How does a small helical protein hold on to a surface that mixes exposed hydrocarbon with polar groups and negative charge? Covering nonpolar side chains releases water, but every polar group buried along the way needs a new partner. Our target, an AbiEii/AbiGii family nucleotidyl transferase from Planctomycetota, poses this problem to a 68-residue minibinder. All structures and outcomes here are computed, and none comes from an experiment.

Target sequence: MSSPRAVLLAALDTVDAGGFDYLLYGGLAAALWGDPRYTEDVDFVLFLPERHAYKFLREAARHGFSVDEDLAIQQIQVSGWARLPFGGAKSPWHLDLTLGDSPFDKSALARRKEETLFERKVWVASPEDLLIYKLVSWRDRDVMDVHAVVQRQKTLDRAYLRKWASWWAKEGVDEVERRLSDLSLGT

Starting binder: MSERERARKELEEEWLELVKELFSAEDVEDQAALRGGFKKLYRLAKRVAEELDEPIWRVRVRARLARR

Modelled complex:
Amino acid sequence: MSSPRAVLLAALDTVDAGGFDYLLYGGLAAALWGDPRYTEDVDFVLFLPERHAYKFLREAARHGFSVDEDLAIQQIQVSGWARLPFGGAKSPWHLDLTLGDSPFDKSALARRKEETLFERKVWVASPEDLLIYKLVSWRDRDVMDVHAVVQRQKTLDRAYLRKWASWWAKEGVDEVERRLSDLSLGT
Amino acid sequence: MSERERARKELEEEWLELVKELFSAEDVEDQAALRGGFKKLYRLAKRVAEELDEPIWRVRVRARLARR
Repeated sequence: MSSPRAVLLAALDTVDAGGFDYLLYGGLAAALWGDPRYTEDVDFVLFLPERHAYKFLREAARHGFSVDEDLAIQQIQVSGWARLPFGGAKSPWHLDLTLGDSPFDKSALARRKEETLFERKVWVASPEDLLIYKLVSWRDRDVMDVHAVVQRQKTLDRAYLRKWASWWAKEGVDEVERRLSDLSLGT
Repeated sequence: MSERERARKELEEEWLELVKELFSAEDVEDQAALRGGFKKLYRLAKRVAEELDEPIWRVRVRARLARR
């Protein structure tokens, strides 16, 4: 069994074995809260002290991820992000990790929702937090995902969304407020 | 723009250019050079955070956004 399902199951085995806090976001979370669509990516926000990153990486290596520990640690140090190939160093299948170290990430952790994907319990970003993550990244696929989530979710907490969009604008991603205001949340 | 403000902007520009170079290059081909580059980039990121009086997570967010 290969593709995003196999990567997700291996990532879940990793976080369960090590007791790591996480949430799933990105395309799989968008498929859950919005419209189903194919995505090759498995995206986790990982919540651990940076000094413990080696613990996660070593556990991941036990579950089929090809891990260059020193390179992954350096990427995390620079950007808070790393990619772990699954099933071989050149595999197109991978887990993308973002270190959850901002105040927004901490709020998203506290609000994560337990869902079932592929018969496994998975912690997933709330619809509002997923929207905020996508309003920040704002790639073409993010725009489509945002509209789908807004159409499918009948009860989004608008005050919460405005609070964090304003916060992100103050932190230097000022387009987030405009992107939020352009959405028809009352539709 | 003051001389201090100009120097701080130049430091941030240098950092962002290195981020773009390292993350936008074909990340497949030369892992040893990537390791050296990331090590230097992290030292520069810490200098940027200190000079701008910013937490390191904010510098990291800018790096992730600049990647693409």

The binder's helix 2 lies along the target helix bearing L71 and V78, while helix 3 reaches from the target's S79 and W81 toward W168 and E171. Edits always refer to the binder. Each trial is compared with the baseline, the best design so far.

Trial 1 makes L34M/F38I/R58P/L65E, and the modelled interface deteriorates. No reliable pose emerges. Originally, L34 and F38 cover the target's L71, R58 pairs with its E171, and L65 touches its V136. Proline may distort helix 3, and glutamate puts charge at a nonpolar contact, but the causes cannot be separated.

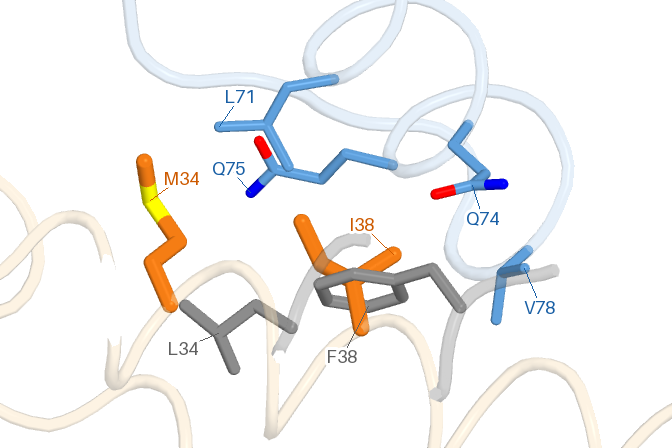
F38I and L34M near target L71, Q74, Q75 and V78, with old side chains gray, new ones orange and target residues blue. Only one of the repeated predictions is pictured each time, with dashes for its possible hydrogen bonds; the discussion ignores those that don't recur across predictions.

With R64K in trial 2, the modelled interface deteriorates, leaving the binder's placement uncertain. R64, in helix 3, hydrogen-bonds to the backbone of target S79 and lies against W81 and T98. Lysine keeps the charge, so arginine's reach and flat guanidinium group probably matter.

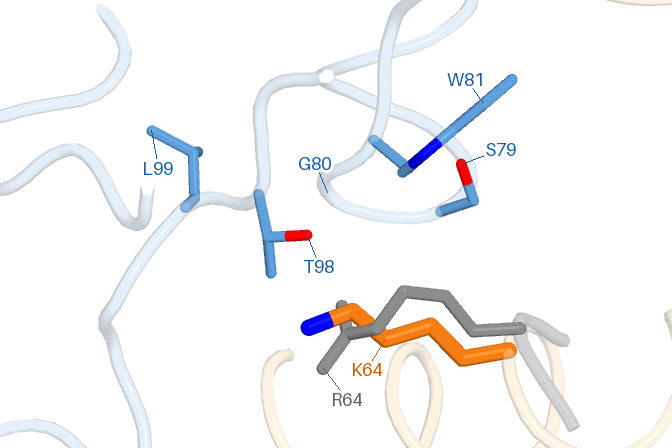
R64K beside target S79, W81 and T98.

Trial 3, R35N/R60H, brings a deterioration in the model and no dependable pose. R35, in helix 2, forms a salt bridge with target D68. R60, in helix 3, pairs with target E50 and D101 and hydrogen-bonds to the Q77 backbone. Both replacements are shorter and largely neutral, so either could be responsible.

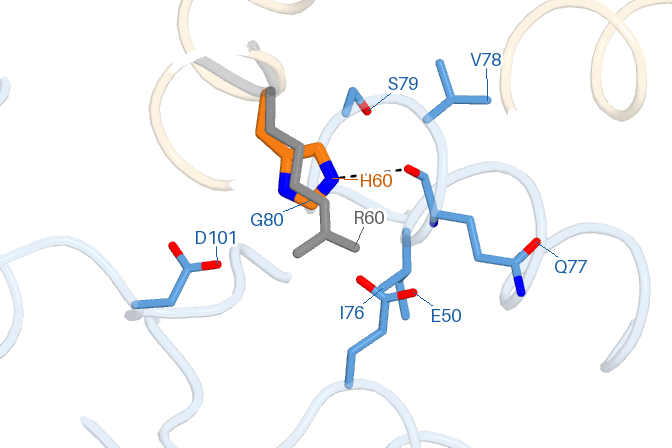
R60H near target E50, Q77 and D101.

Trial 4 tests R60M alone, and the modelled interface deteriorates. The pose is unresolved. Methionine is long and flexible but offers the target's carboxylates neither charge nor hydrogen bonds, suggesting that packing is not enough here.

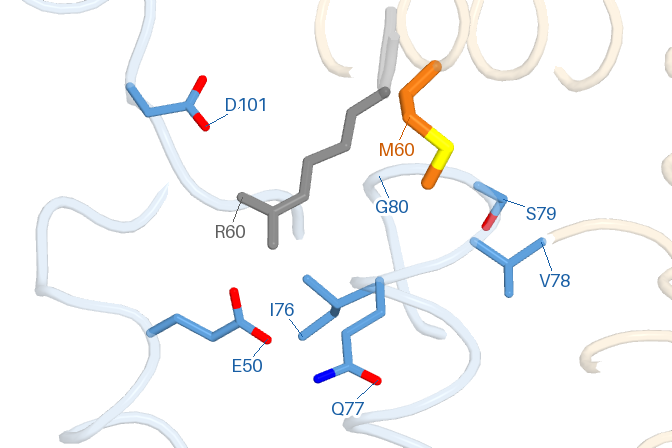
R60M near target E50, Q77 and D101.

Under R60G, trial 5, the modelled interface also deteriorates, with no trustworthy placement. Glycine gives up all of arginine's side-chain contacts and may loosen the helix too.

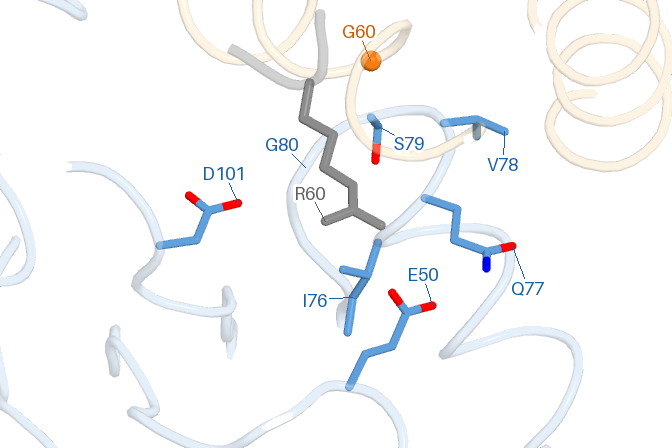
R60G near target E50, S79 and D101.

Trial 6 pairs R60Q/L65H, and the predicted interface deteriorates. Again the pose is uncertain. Glutamine can donate hydrogen bonds but cannot replace salt bridges, while histidine brings polarity toward target V136. Their effects are confounded.

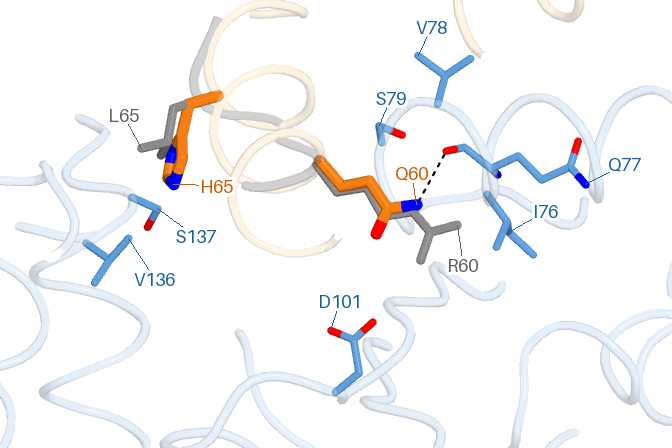
R60Q and L65H near target Q77, D101 and V136.

The edits in trial 7 are Q31R/R58L/R64D/R67E, and the modelled interface deteriorates. No convincing pose remains. Q31 only grazes target L71, but the other edits remove the salt bridge to E171 and put acids where R64 and R67 meet target W81. This loss of positive charge plausibly suits an acidic site poorly.

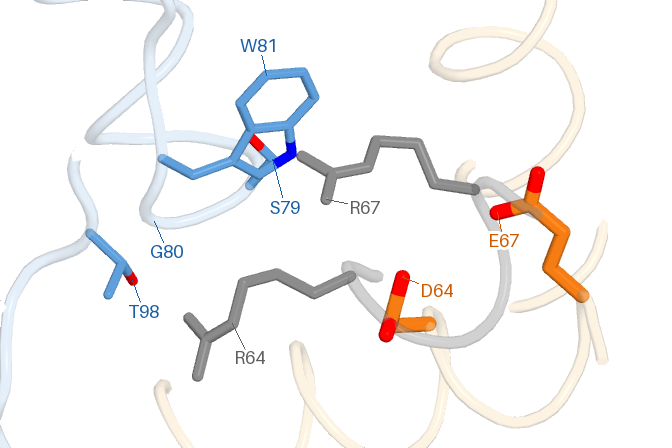
R64D and R67E near target S79, W81 and T98.

Trial 8 tries R64Y, and the modelled interface deteriorates, without a settled pose. Tyrosine is flat and can donate a hydrogen bond, yet it fails as lysine does. The site by target S79 and W81 seems to need arginine's particular combination of shape and polarity.

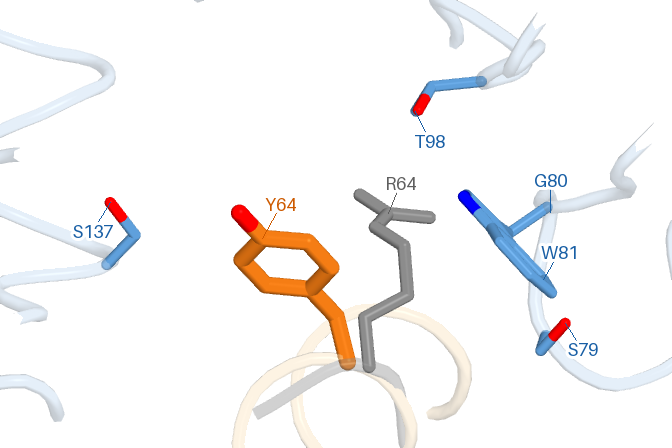
R64Y beside target S79, W81 and T98.

Trial 9 makes R58K/R67I, and the modelled interface improves greatly. Both edits enter the baseline. In helix 3, K58 keeps the salt bridge to target E171 and adds packing against it, while I67 takes over the contact with W81. Elsewhere, binder Y42 gains a hydrogen bond to target E50. A nonpolar side chain may suit the tryptophan ring, but neither edit can be credited individually.

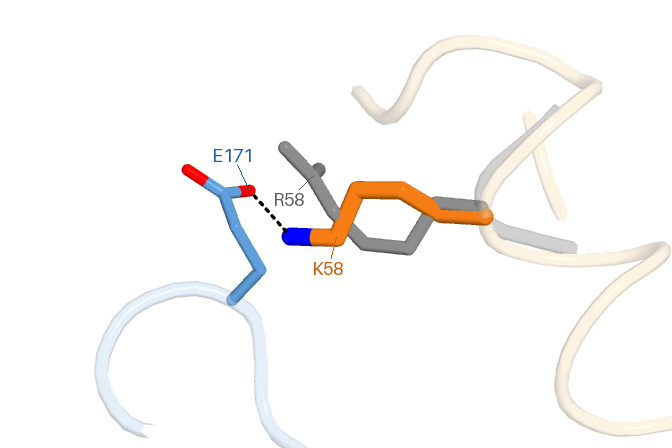
R58K beside target E171.

E29M follows in trial 10, and the modelled interface improves, so it is carried forward. Neither residue at this loop position makes a lasting target contact. Target V78 exchanges binder F23 and L41 for W15 and V19, and binder E26 gains a hydrogen bond to target Q75. The effect appears indirect, perhaps through loop shape or reduced negative charge.

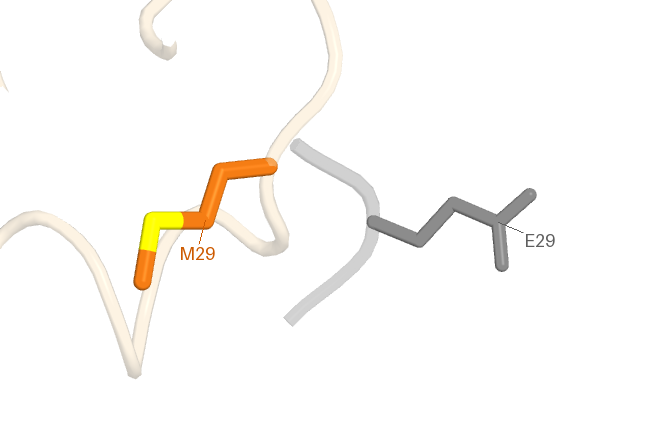
E29M, with the old binder laid onto the new pose and no target residue close enough to draw.

In trial 11, F23S, the modelled interface deteriorates sharply. F23, in helix 1, rests against target Q75, S79 and W81, whereas serine makes no stable contact. Binder Y42 also loses target V78, I67 loses W81, and K58 loses a hydrogen bond to the E171 backbone. The ring probably steadies contacts beyond its own.

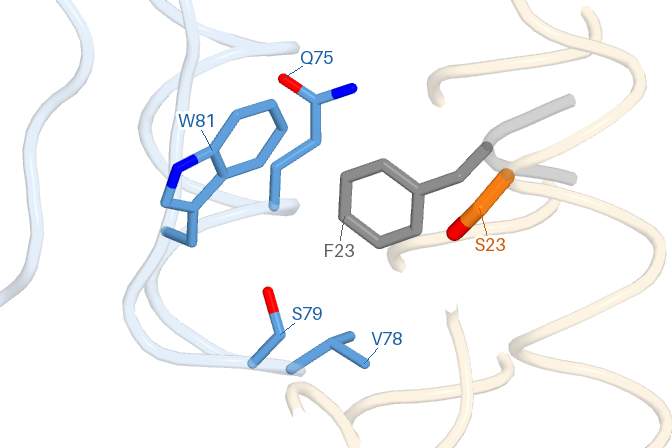
F23S near target Q75, S79 and W81.

Trial 12 combines W15F/D27G/K40R/D53G, and the modelled interface improves, making this the baseline. F15, in helix 1, touches target V78 as tryptophan did. D27 only brushed target K90, and the new G27, R40 and G53 make no persistent contacts. Binder L41 returns to V78, while V19 leaves it and I67 leaves W81. Removing loop acids may help, but the contacts do not identify a cause.

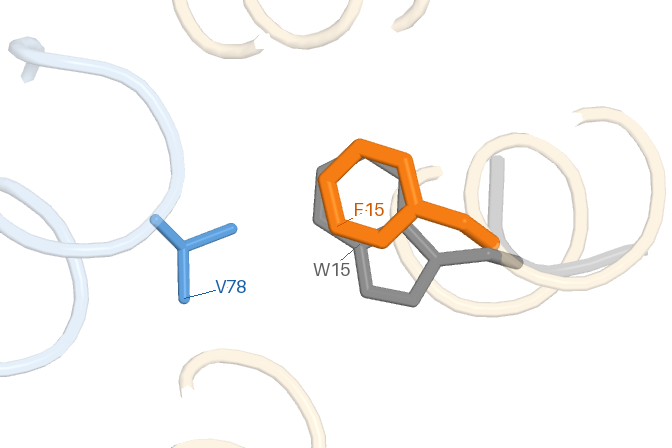
W15F beside target V78.

With A63L in trial 13, the modelled interface deteriorates severely. Leucine in helix 3 still touches target S79, and binder L65 gains target V173. However, binder F23 loses S79 and W81, and Q31 loses its hydrogen bond to target D68. The extra bulk probably wedges the surfaces apart where alanine fits closely.

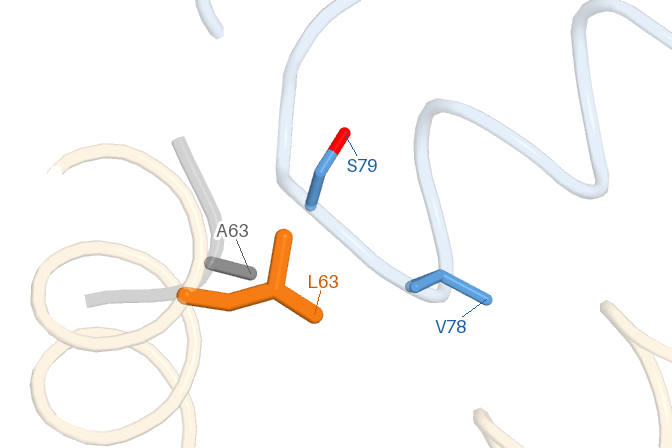
A63L beside target V78 and S79.

Trial 14 introduces E26D/R60Y/V61N/R68K, and the modelled interface deteriorates heavily. No credible pose is found. In the baseline, E26 bonds to target Q75, V61 touches W168, and R68 pairs with D96 despite lying near the like-charged R139. Losing R60's salt bridges could suffice, given the earlier trials, though the other edits may contribute.

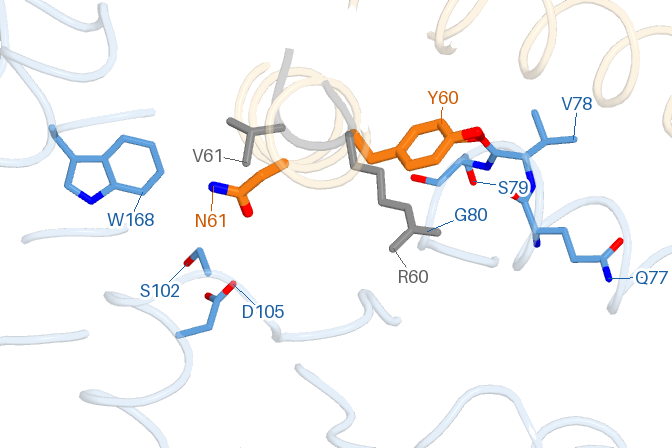
R60Y and V61N near target Q77, S79 and W168.

For F15Y/R35W/F38A/L41M, trial 15, the modelled interface deteriorates markedly. Y15 adds a hydrogen bond to the backbone of target V78, and M41 touches Q74 and V78. But W35 gives up the D68 salt bridge and only skims Q74, while A38 touches I73 instead of L71, Q74 and Q75. Binder L34 leaves L71, L22 moves onto it, and the hydrogen bonds from E26 and Q31 disappear. The binder seems to shift, with new contacts failing to compensate for the old.

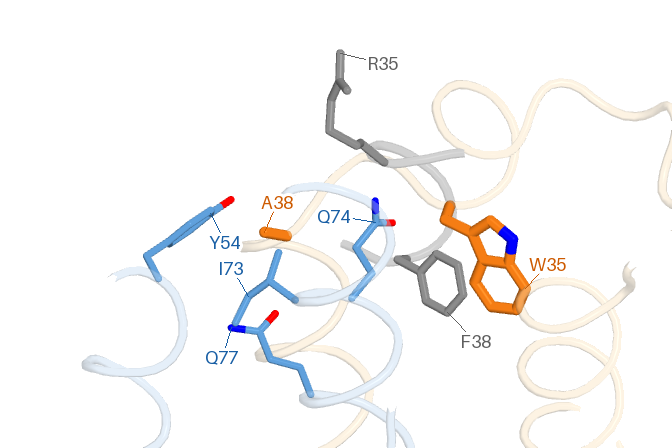
F38A and R35W near target I73, Q74 and Q77, with the old binder laid onto the new pose.

Trial 16, L44I, leaves the modelled interface essentially unchanged, and the baseline stays. Neither isomer at this helix 2 position has a sustained target contact, which probably explains the indifference.

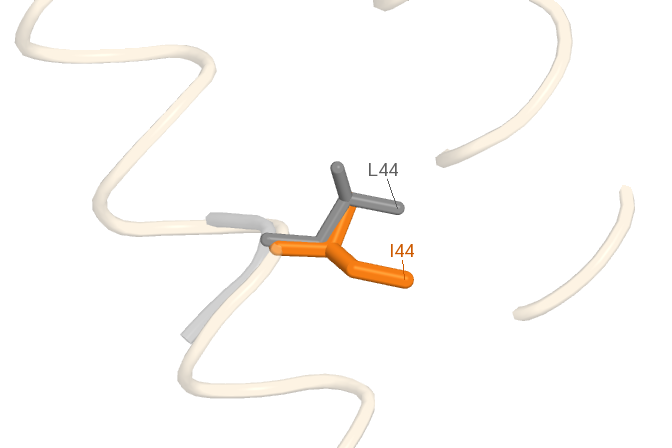
L44I, with no target residue close enough to draw.

Trial 17 makes L41Q/Y42F/K58Y/R60E, and the modelled interface deteriorates steeply. The binder has no reliable pose. Glutamine replaces a nonpolar contact with target V78, phenylalanine lacks the hydroxyl for E50, and tyrosine cannot form a salt bridge with E171. Glutamate at 60 would likely repel target E50 and D101, although no edit is isolated.

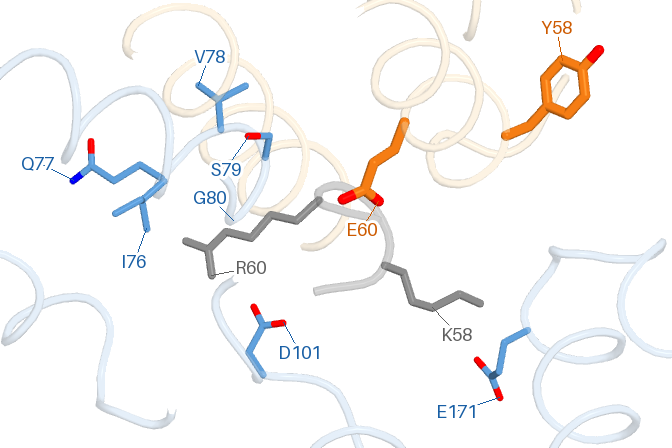
R60E and K58Y near target Q77, D101 and E171, with the variant laid onto the earlier design's pose.

The best design overall comes from trial 12 and carries W15F/D27G/E29M/K40R/D53G/R58K/R67I. Its interface is confidently predicted and greatly improved over the start.

Final binder: MSERERARKELEEEFLELVKELFSAEGVMDQAALRGGFKRLYRLAKRVAEELGEPIWKVRVRARLAIR

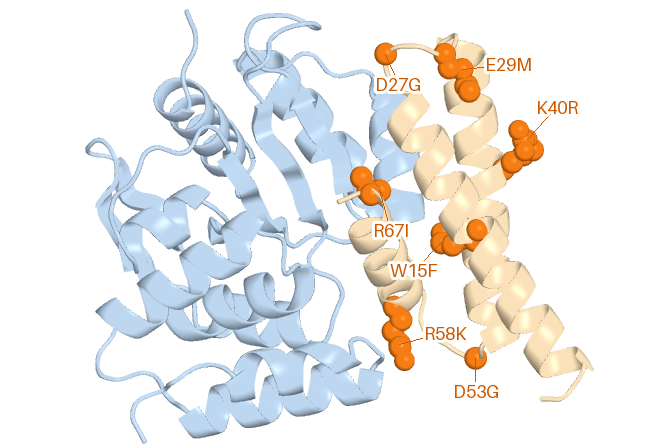
The final complex, with the target pale blue, the binder pale orange and side chains that differ from the start as orange spheres.

What does this target want? The predictions favor arginine at binder position 60, facing target E50 and D101, and arginine at 64, reaching the S79 backbone beside W81. They also favor a large ring at 23 and a small side chain at 63, both against target S79. Single edits support each of these preferences.

Other preferences rest on grouped edits or modelled contacts alone. On the binder, F15, L34, F38 and L41 cover the target helix from L71 to V78, while W57, V61 and L65 provide packing around target W167, W168 and V136. Binder R35, K58 and R68 pair with target D68, E171 and D96 respectively, and Y42 bonds to E50. Fewer acids in the binder's loops may also help. The predictions argue against replacing R60 or R64, even with lysine at 64, against shrinking F23, and against adding bulk at 63.